Mutating a minibinder against an Acinetobacter VapC toxin

The binder covered a mostly helical surface on its target, a VapC family toxin of a type II toxin-antitoxin system from Acinetobacter. Leucines, tyrosines and a methionine lay there among polar and charged side chains.

Target sequence: MTQSYVFDTNAILYALMKGVHIEKNLHSISVITEMELLSYSKLTLQDEVTLRGILSFFHCVELTQEIKQHAIWFRKNTGLKLPDSIVAATSLFCNCTLITSDKKLLNTPHIQTISFEKLYGI

Starting binder, 67 residues: NPSPAEEMRSVNRLARLLLEGLMREEGLIPPRERIRQLLRAGRREEALRVAEEYAYDAEEFAEIGAE

In silico complex, binder last:
């Protein structure tokens, strides 16, 4: 049985470091995750090509009006910073469990969350 | 023509580079520096556990120990 998840930035990086299999076209990321990964100033050209290939495995969820409305609510009501509010809003919009190790996100109301360690046992 | 093993090592190296960069932006001690600090303190077993957690191989671990 294969479940779809939203990965935050660190969850992707841990999966790659640990060699965890990521199924193509099953999982999602927010625009925040895409931007954080691609904006690292020390990426070589080869690194960026590799990274874009990895990111193509995911559905990158657009920052729609609905996601913006959710993110505004999270920022106002949970103390999340704006980037994390958008990640939480993306998880809510997708109705997908968010893989995150961030304690604030793990305790955020109205979304389902799981830590990378608990999900993959590493 | 890289082999599958060479591609996996390249992907692992990239992920570690990105993670260390993000940790530095947050003011956290990156794993390479933590390994080095533990080795200098004589805490080799702890340094090895960090290296395993962040997928440093034996050559990389030895390089850090020589710093």
């Amino acid at each position: 049985m294969t479940q779809s998840y939203v990965f935050d930035t660190n969850a992707i990086l841990y999966a790659l470091m640990k060699g965890v299999h990521i199924e193509k076209n099953l999982h999602s990321i927010s625009v925040i995750t895409e931007m954080e990964l691609l904006s690292y100033s020390k990426l070589t050209l080869q690194d960026e090509v590799t990274l874009r290939g990895i990111l193509s495995f995911f559905h990158c969820v657009e920052l729609t009006q609905e996601i913006k409305q959710h993110a505004i609510w999270f920022r106002k009501n949970t103390g999340l910073k704006l980037p994390d509010s958008i990640v939480a809003a993306t998880s809510l919009f997708c109705n997908c469990t968010l893989i995150t190790s961030d304690k604030k996100l793990l305790n955020t109301p109205h979304i389902q969350t799981i830590s990378f360690e608990k999900l993959y046992g590493i | 023509n890289p082999s599958p093993a060479e591609e996996m090592r390249s992907v692992n190296r990239l992920a570690r580079l990105l993670l260390e960069g993000l940790m530095r932006e947050e003011g956290l001690i990156p794993p390479r520096e933590r390994i080095r600090q533990l080795l200098r303190a004589g805490r080799r077993e702890e340094a090895l556990r960090v290296a395993e957690e962040y997928a440093y191989d034996a050559e990389e671990f030895a390089e850090i120990g020589a710093e």

The binder's first helix made most of the contacts, laying Val11, Leu14, Ala15, Leu18 and Leu19 across a patch that included target Leu13, Leu16, Met17, Tyr40 and Leu51. Its third helix reached target Tyr14 and Lys18. All structures here were predicted, and the binding outcomes were computed from their interfaces rather than measured.

Trial 1. With Asn12→Gln and Ala55→Glu, the predicted binding outlook was strongly positive. The longer Gln12 still lay against target Met17 and added a hydrogen bond to its backbone. In a binder loop, Ala55 had only grazed that methionine, whereas Glu55 packed against it and formed a salt bridge with target Lys18. Either mutation could have driven the gain, and both were carried forward in the parent, the best design so far.

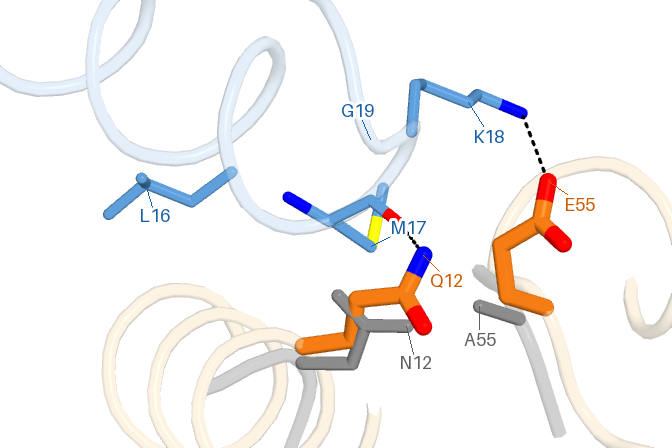
Asn12→Gln and Ala55→Glu, with old side chains gray, new ones orange, and target Leu16, Met17, Lys18 and Gly19 blue. The close-ups each come from a single predicted structure, whose polar contacts are dashed; the text goes by what most predictions agree on, which may be fewer bonds.

Trial 2. The binder was altered by Val11→Ile, and its modelled grip stayed about the same. Valine had touched target Leu16 and Ile54, while isoleucine, despite its extra carbon, met only Leu16. The parent was kept.

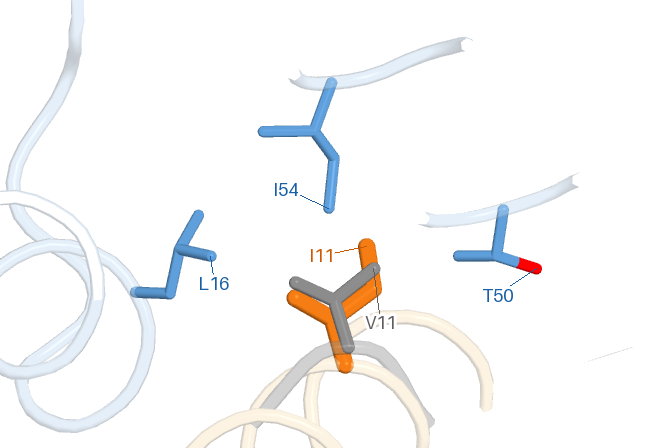
Val11→Ile beside target Leu16, Thr50 and Ile54.

Trial 3. As for Arg16→Val with Tyr54→Leu, this binder was predicted to bind far more loosely. Both original side chains had rested on target Met17, from the first and third helices. Shortening them may have uncovered it, but the variant could not be placed reliably enough to tell.

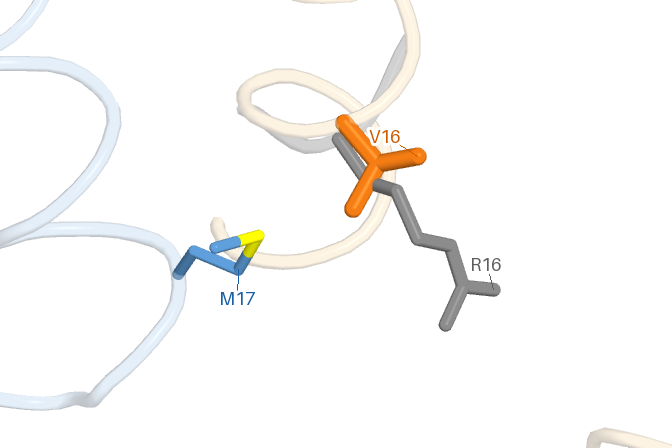
Arg16→Val with target Met17.

Trial 4. Once Val11→Thr and Glu55→Asp were made, the binder was expected to grip more loosely than the parent. Thr11 put a hydroxyl in a hydrophobic spot and lost target Ile54. The shorter Asp55 kept the salt bridge to target Lys18 but no longer packed against Met17. Either could have mattered.

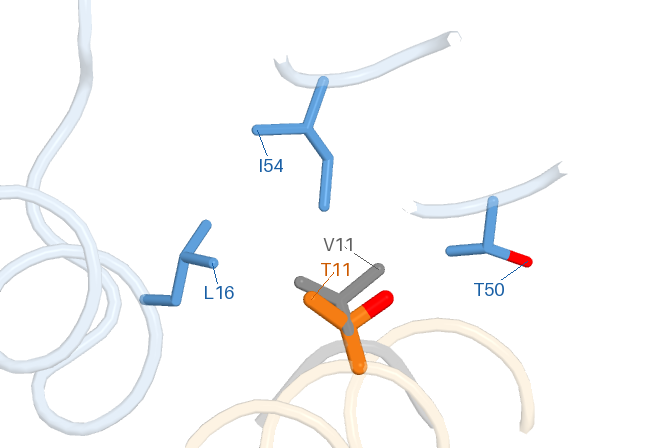
Val11→Thr near target Leu16, Thr50 and Ile54.

Trial 5. The computed outlook for Tyr54→Phe with Glu55→Asp was negative. Phe54 kept target Met17 and added Tyr14, and binder Glu52 gained a backbone hydrogen bond to target Lys18. Asp55, however, lost the salt bridge and only skimmed target Met17 and Lys18, which plausibly outweighed those gains.

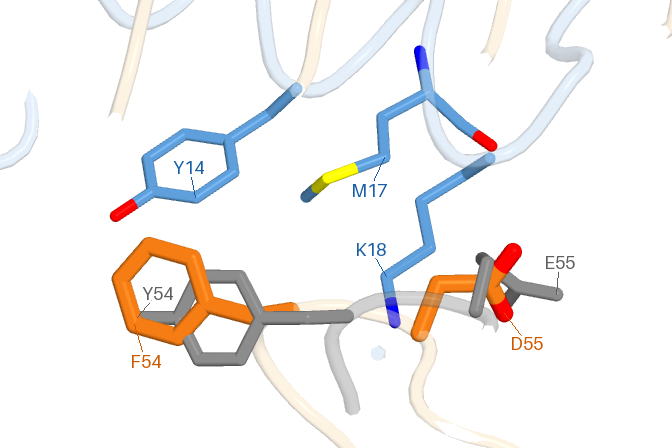
Tyr54→Phe and Glu55→Asp with target Tyr14, Met17 and Lys18.

Trial 6. The binder received Val11→Phe and Arg16→Val, and its predicted grip loosened. Phe11 added target Thr50 to the valine's contacts, Val16 still met target Met17, and more packing appeared elsewhere along the first helix. The contacts did not explain the loss.

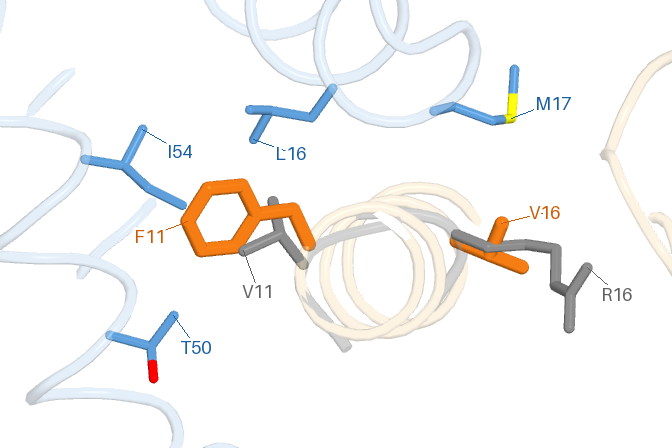
Val11→Phe and Arg16→Val with target Leu16, Met17, Thr50 and Ile54.

Trial 7. For Gln12→Arg with Leu19→Tyr, the prediction was looser binding. Arg12 lacked glutamine's hydrogen bond to the backbone of target Met17, and Tyr19 exchanged target Tyr14 for Asn10. Binder Ala15 and Glu55 also came away from target Met17, perhaps because the larger side chains shifted the fit.

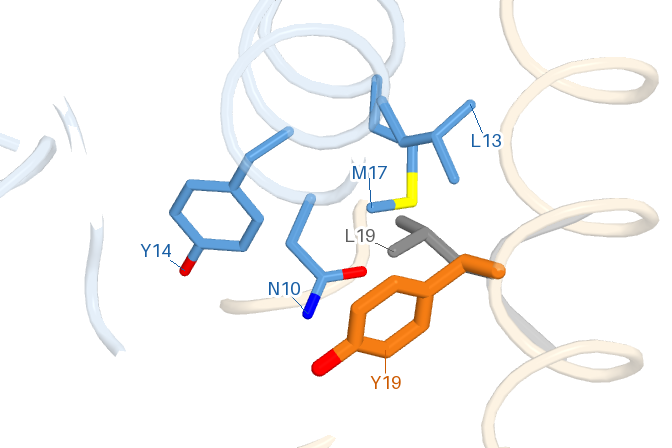
Leu19→Tyr among target Asn10, Leu13, Tyr14 and Met17.

Trial 8. Once Arg16→Gly was made, the binder was expected to hold far more loosely than the parent. No dependable binding arrangement emerged. Glycine removed a side chain that had covered target Met17, and its flexibility may also have destabilized the first helix.

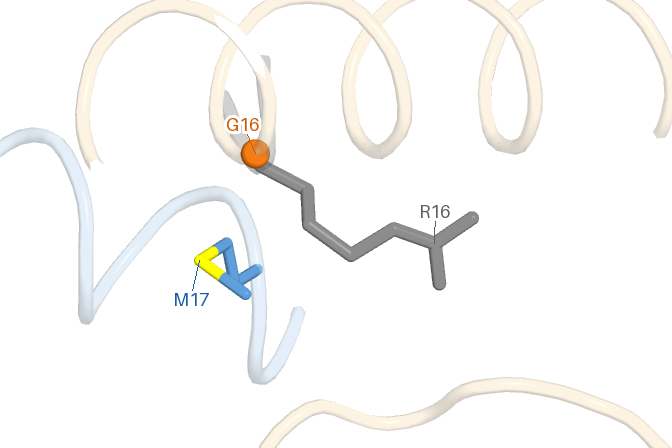
Arg16→Gly with target Met17.

Trial 9. Leu22→Lys with Glu53→Arg had a strongly positive predicted outlook. Leu22, on the first helix, had only brushed target Thr9, Asn10 and Leu13. Lysine packed against the first two and hydrogen-bonded to Asn10, suggesting that this polar corner suited a long donor. Arg53 retained the backbone hydrogen bond to target Lys18, though its reversed charge may also have contributed. This design became the parent.

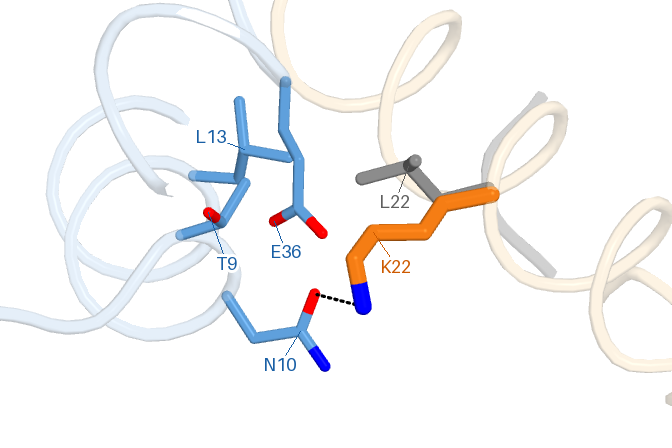
Leu22→Lys near target Thr9, Asn10, Leu13 and Glu36.

Trial 10. The binder was altered by Lys22→Arg, which tightened its modelled grip. Arginine kept the packing against target Thr9 and the hydrogen bond to Asn10, and added a salt bridge with Glu36. Its longer reach and branched guanidinium group probably let it serve both polar partners at once. The mutation joined the parent.

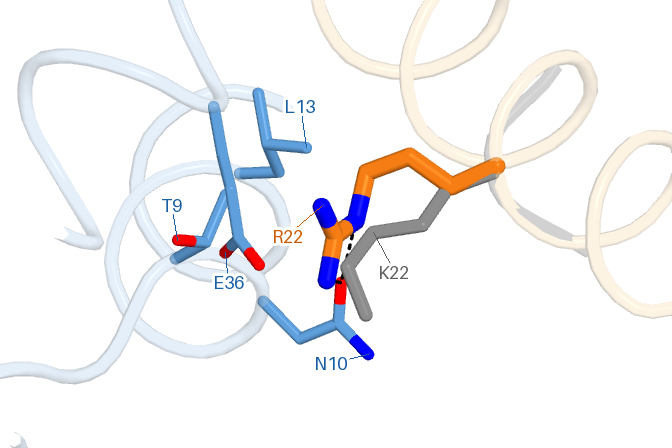
Lys22→Arg near target Thr9, Asn10, Leu13 and Glu36.

Trial 11. As for Val11→Leu with Glu25→Ser, binding was predicted to be far looser. Leu11 gave up valine's packing against target Leu16 for glancing contacts, and Ser25 lost a faint touch on target Tyr40. Leucine's shape may have fitted poorly, or serine may have weakened the helix.

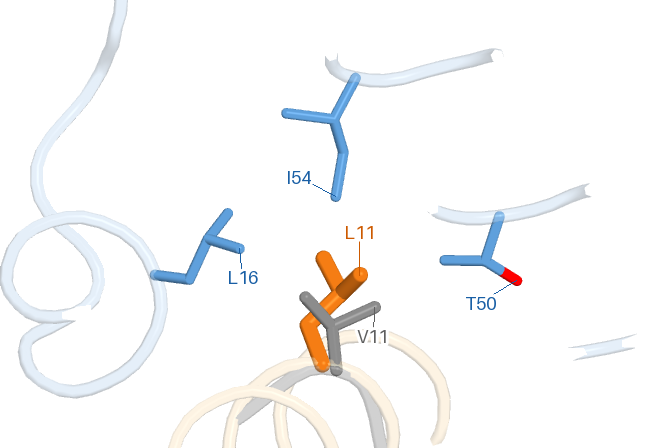
Val11→Leu beside target Leu16, Thr50 and Ile54.

Trial 12. With Gln12→Met and Tyr54→Leu in place, the expected grip was much weaker than the parent's. Methionine could not donate the hydrogen bond to the backbone of target Met17. Leu54 scarcely reached that residue, where the tyrosine had packed, and binder Glu55 lost contact with it too.

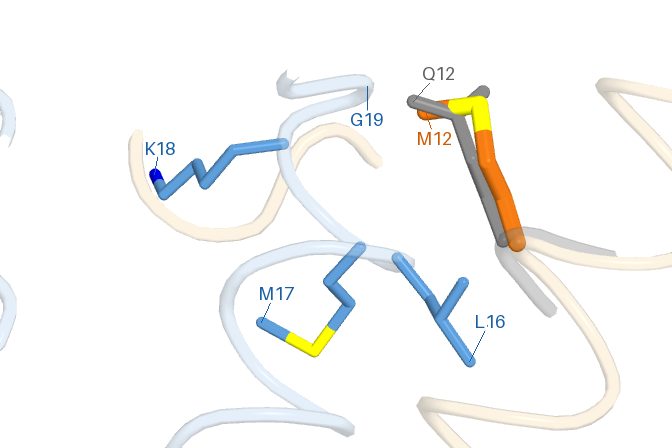
Gln12→Met with target Leu16, Met17, Lys18 and Gly19.

Trial 13. The computed outlook for Ala15→Val with Glu55→Asp was strongly negative. Val15 touched target Leu13, Leu16 and Met17 as alanine had, but binder Gln12 and Arg16 lost their hold on the methionine, as though the added bulk had propped the helix away. Asp55 also lost the salt bridge to target Lys18, so the cause remained uncertain.

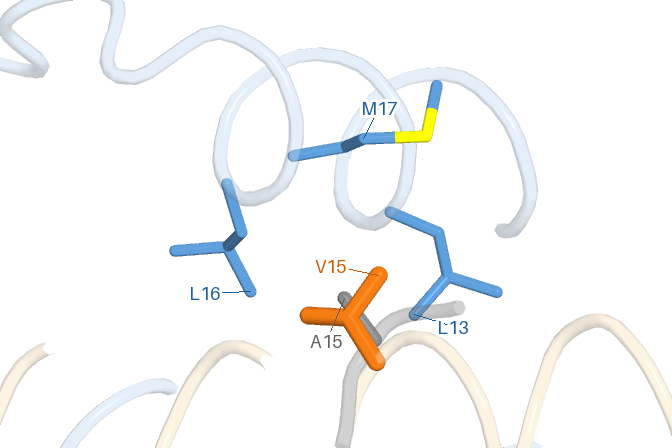
Ala15→Val against target Leu13, Leu16 and Met17.

Trial 14. The binder was changed by Glu55→Leu alone, and its predicted grip loosened. Leucine preserved the contact with target Met17 but lost both packing and salt bridge with Lys18. Hydrophobic contact apparently could not replace the charge pair.

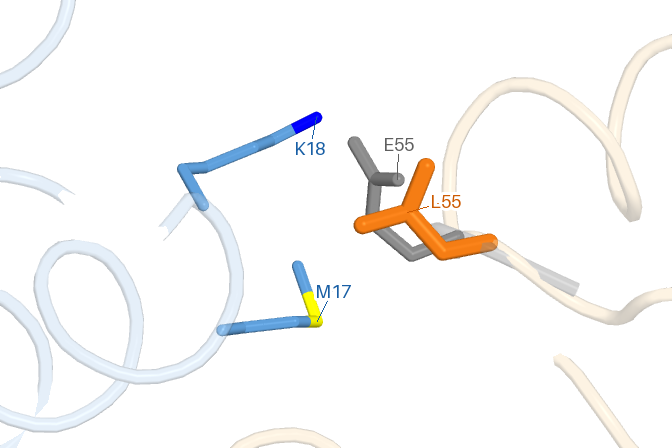
Glu55→Leu beside target Met17 and Lys18.

Trial 15. In the case of Arg24→Lys with Glu55→Asp, modelled binding was looser. Lys24 avoided the arginine's close approach to the like charge of target Lys42, which might have been helpful. Asp55 kept the salt bridge to target Lys18 but stopped packing against it. Every variant carrying Asp55 had fared worse, although always with a second mutation.

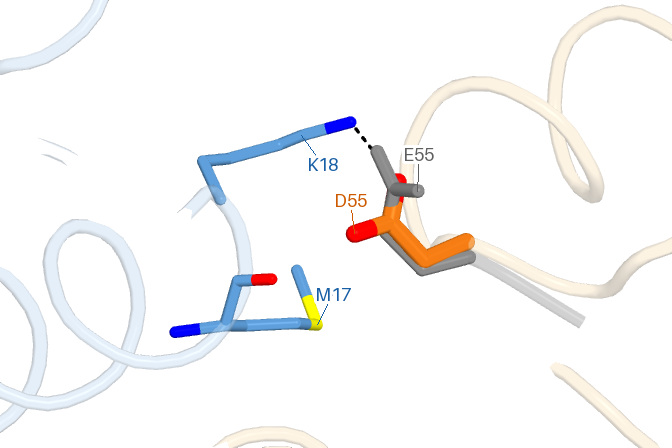
Glu55→Asp beside target Met17 and Lys18.

Trial 16. Once Tyr54→Arg was made, the binder was expected to grip far more loosely. Tyrosine had leaned on target Met17, whereas arginine found no lasting partner. Binder Arg53 lost its backbone hydrogen bond to target Lys18, and binder Glu55 its packing against target Met17, suggesting that the aromatic ring had seated this whole segment.

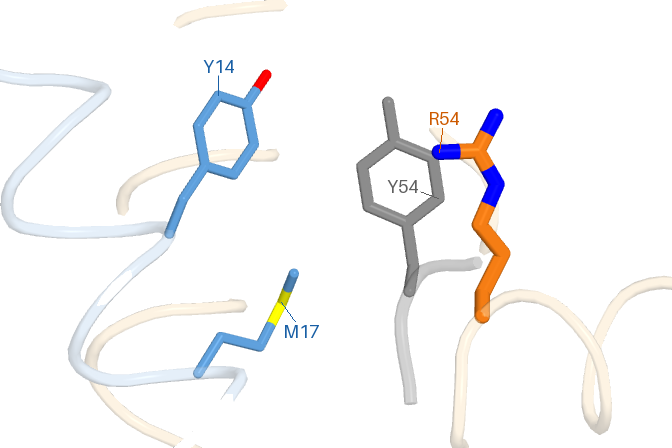
Tyr54→Arg with target Tyr14 and Met17.

Trial 17. Leu19→Tyr with Glu26→Arg gave a strongly negative predicted outlook. Tyr19 kept leucine's contacts and added a hydrogen bond to target Tyr14, while Arg26 just grazed target Asn10. As in trial 7, binder Ala15 and Glu55 parted from target Met17, so the ring was probably too bulky here, though it was never tested alone.

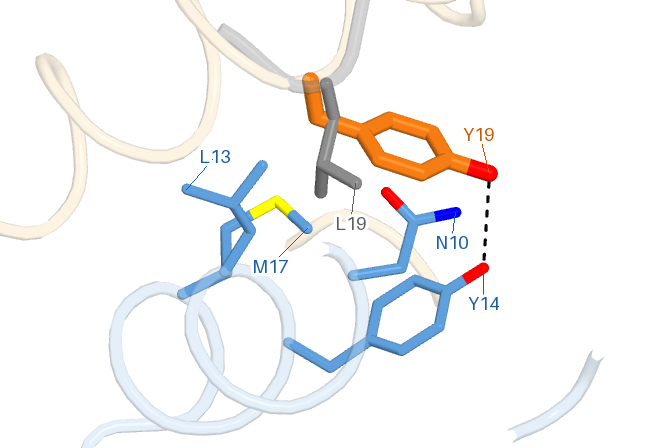
Leu19→Tyr among target Asn10, Leu13, Tyr14 and Met17.

Trial 18. The binder was altered by Leu14→Ile, and its computed grip loosened. Both isomers packed against target Asp47, Thr50 and Leu51. Binder Leu19 lost target Asn10, but other contacts appeared, including a salt bridge from binder Arg13 to target Asp47, so the contacts offered no clear explanation.

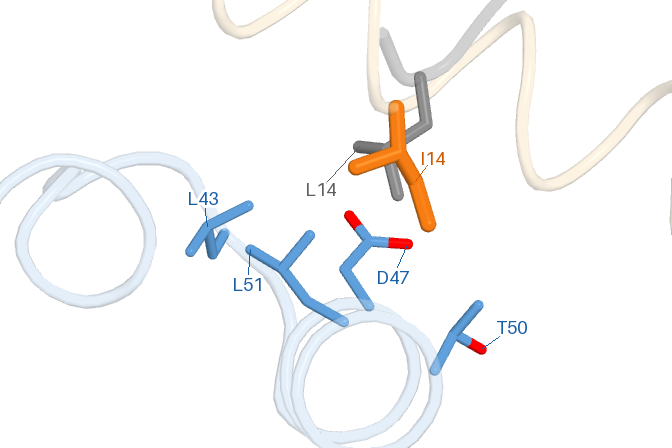
Leu14→Ile near target Leu43, Asp47, Thr50 and Leu51.

The best design overall came from trial 10. It differed from the start by Asn12→Gln, Leu22→Arg, Glu53→Arg and Ala55→Glu, and was predicted to bind far better. Its confidently modelled interface also showed a salt bridge from binder Arg53 to target Glu117.

Final binder: NPSPAEEMRSVQRLARLLLEGRMREEGLIPPRERIRQLLRAGRREEALRVAERYEYDAEEFAEIGAE

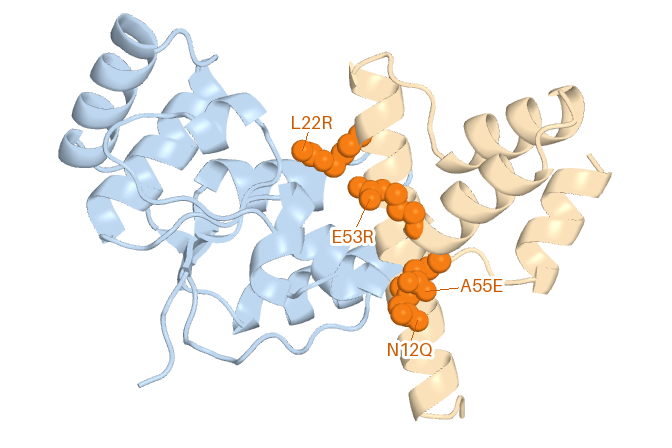
The final complex, with the target pale blue, the binder pale orange and side chains that differ from the start as orange spheres.

The predictions favored a binder that surrounded target Met17, with a hydrogen-bonding Gln12, a small Ala15, a long Arg16 and an aromatic Tyr54. Binder Val11 and leucines 14, 18 and 19 supplied hydrophobic packing, with isoleucine tolerated at 11 and position 18 untested. Around that core, the predictions favored long charged side chains: binder Arg22 for target Asn10 and Glu36, binder Glu55 for target Lys18, and possibly binder Arg53 for target Glu117. Single mutations argued against glycine at binder position 16, arginine at 54, leucine at 55 and isoleucine at 14. Paired mutations argued, less directly, against added bulk at 15 or 19, leucine at 54, the shorter aspartate at 55, and giving up the hydrogen bond at 12.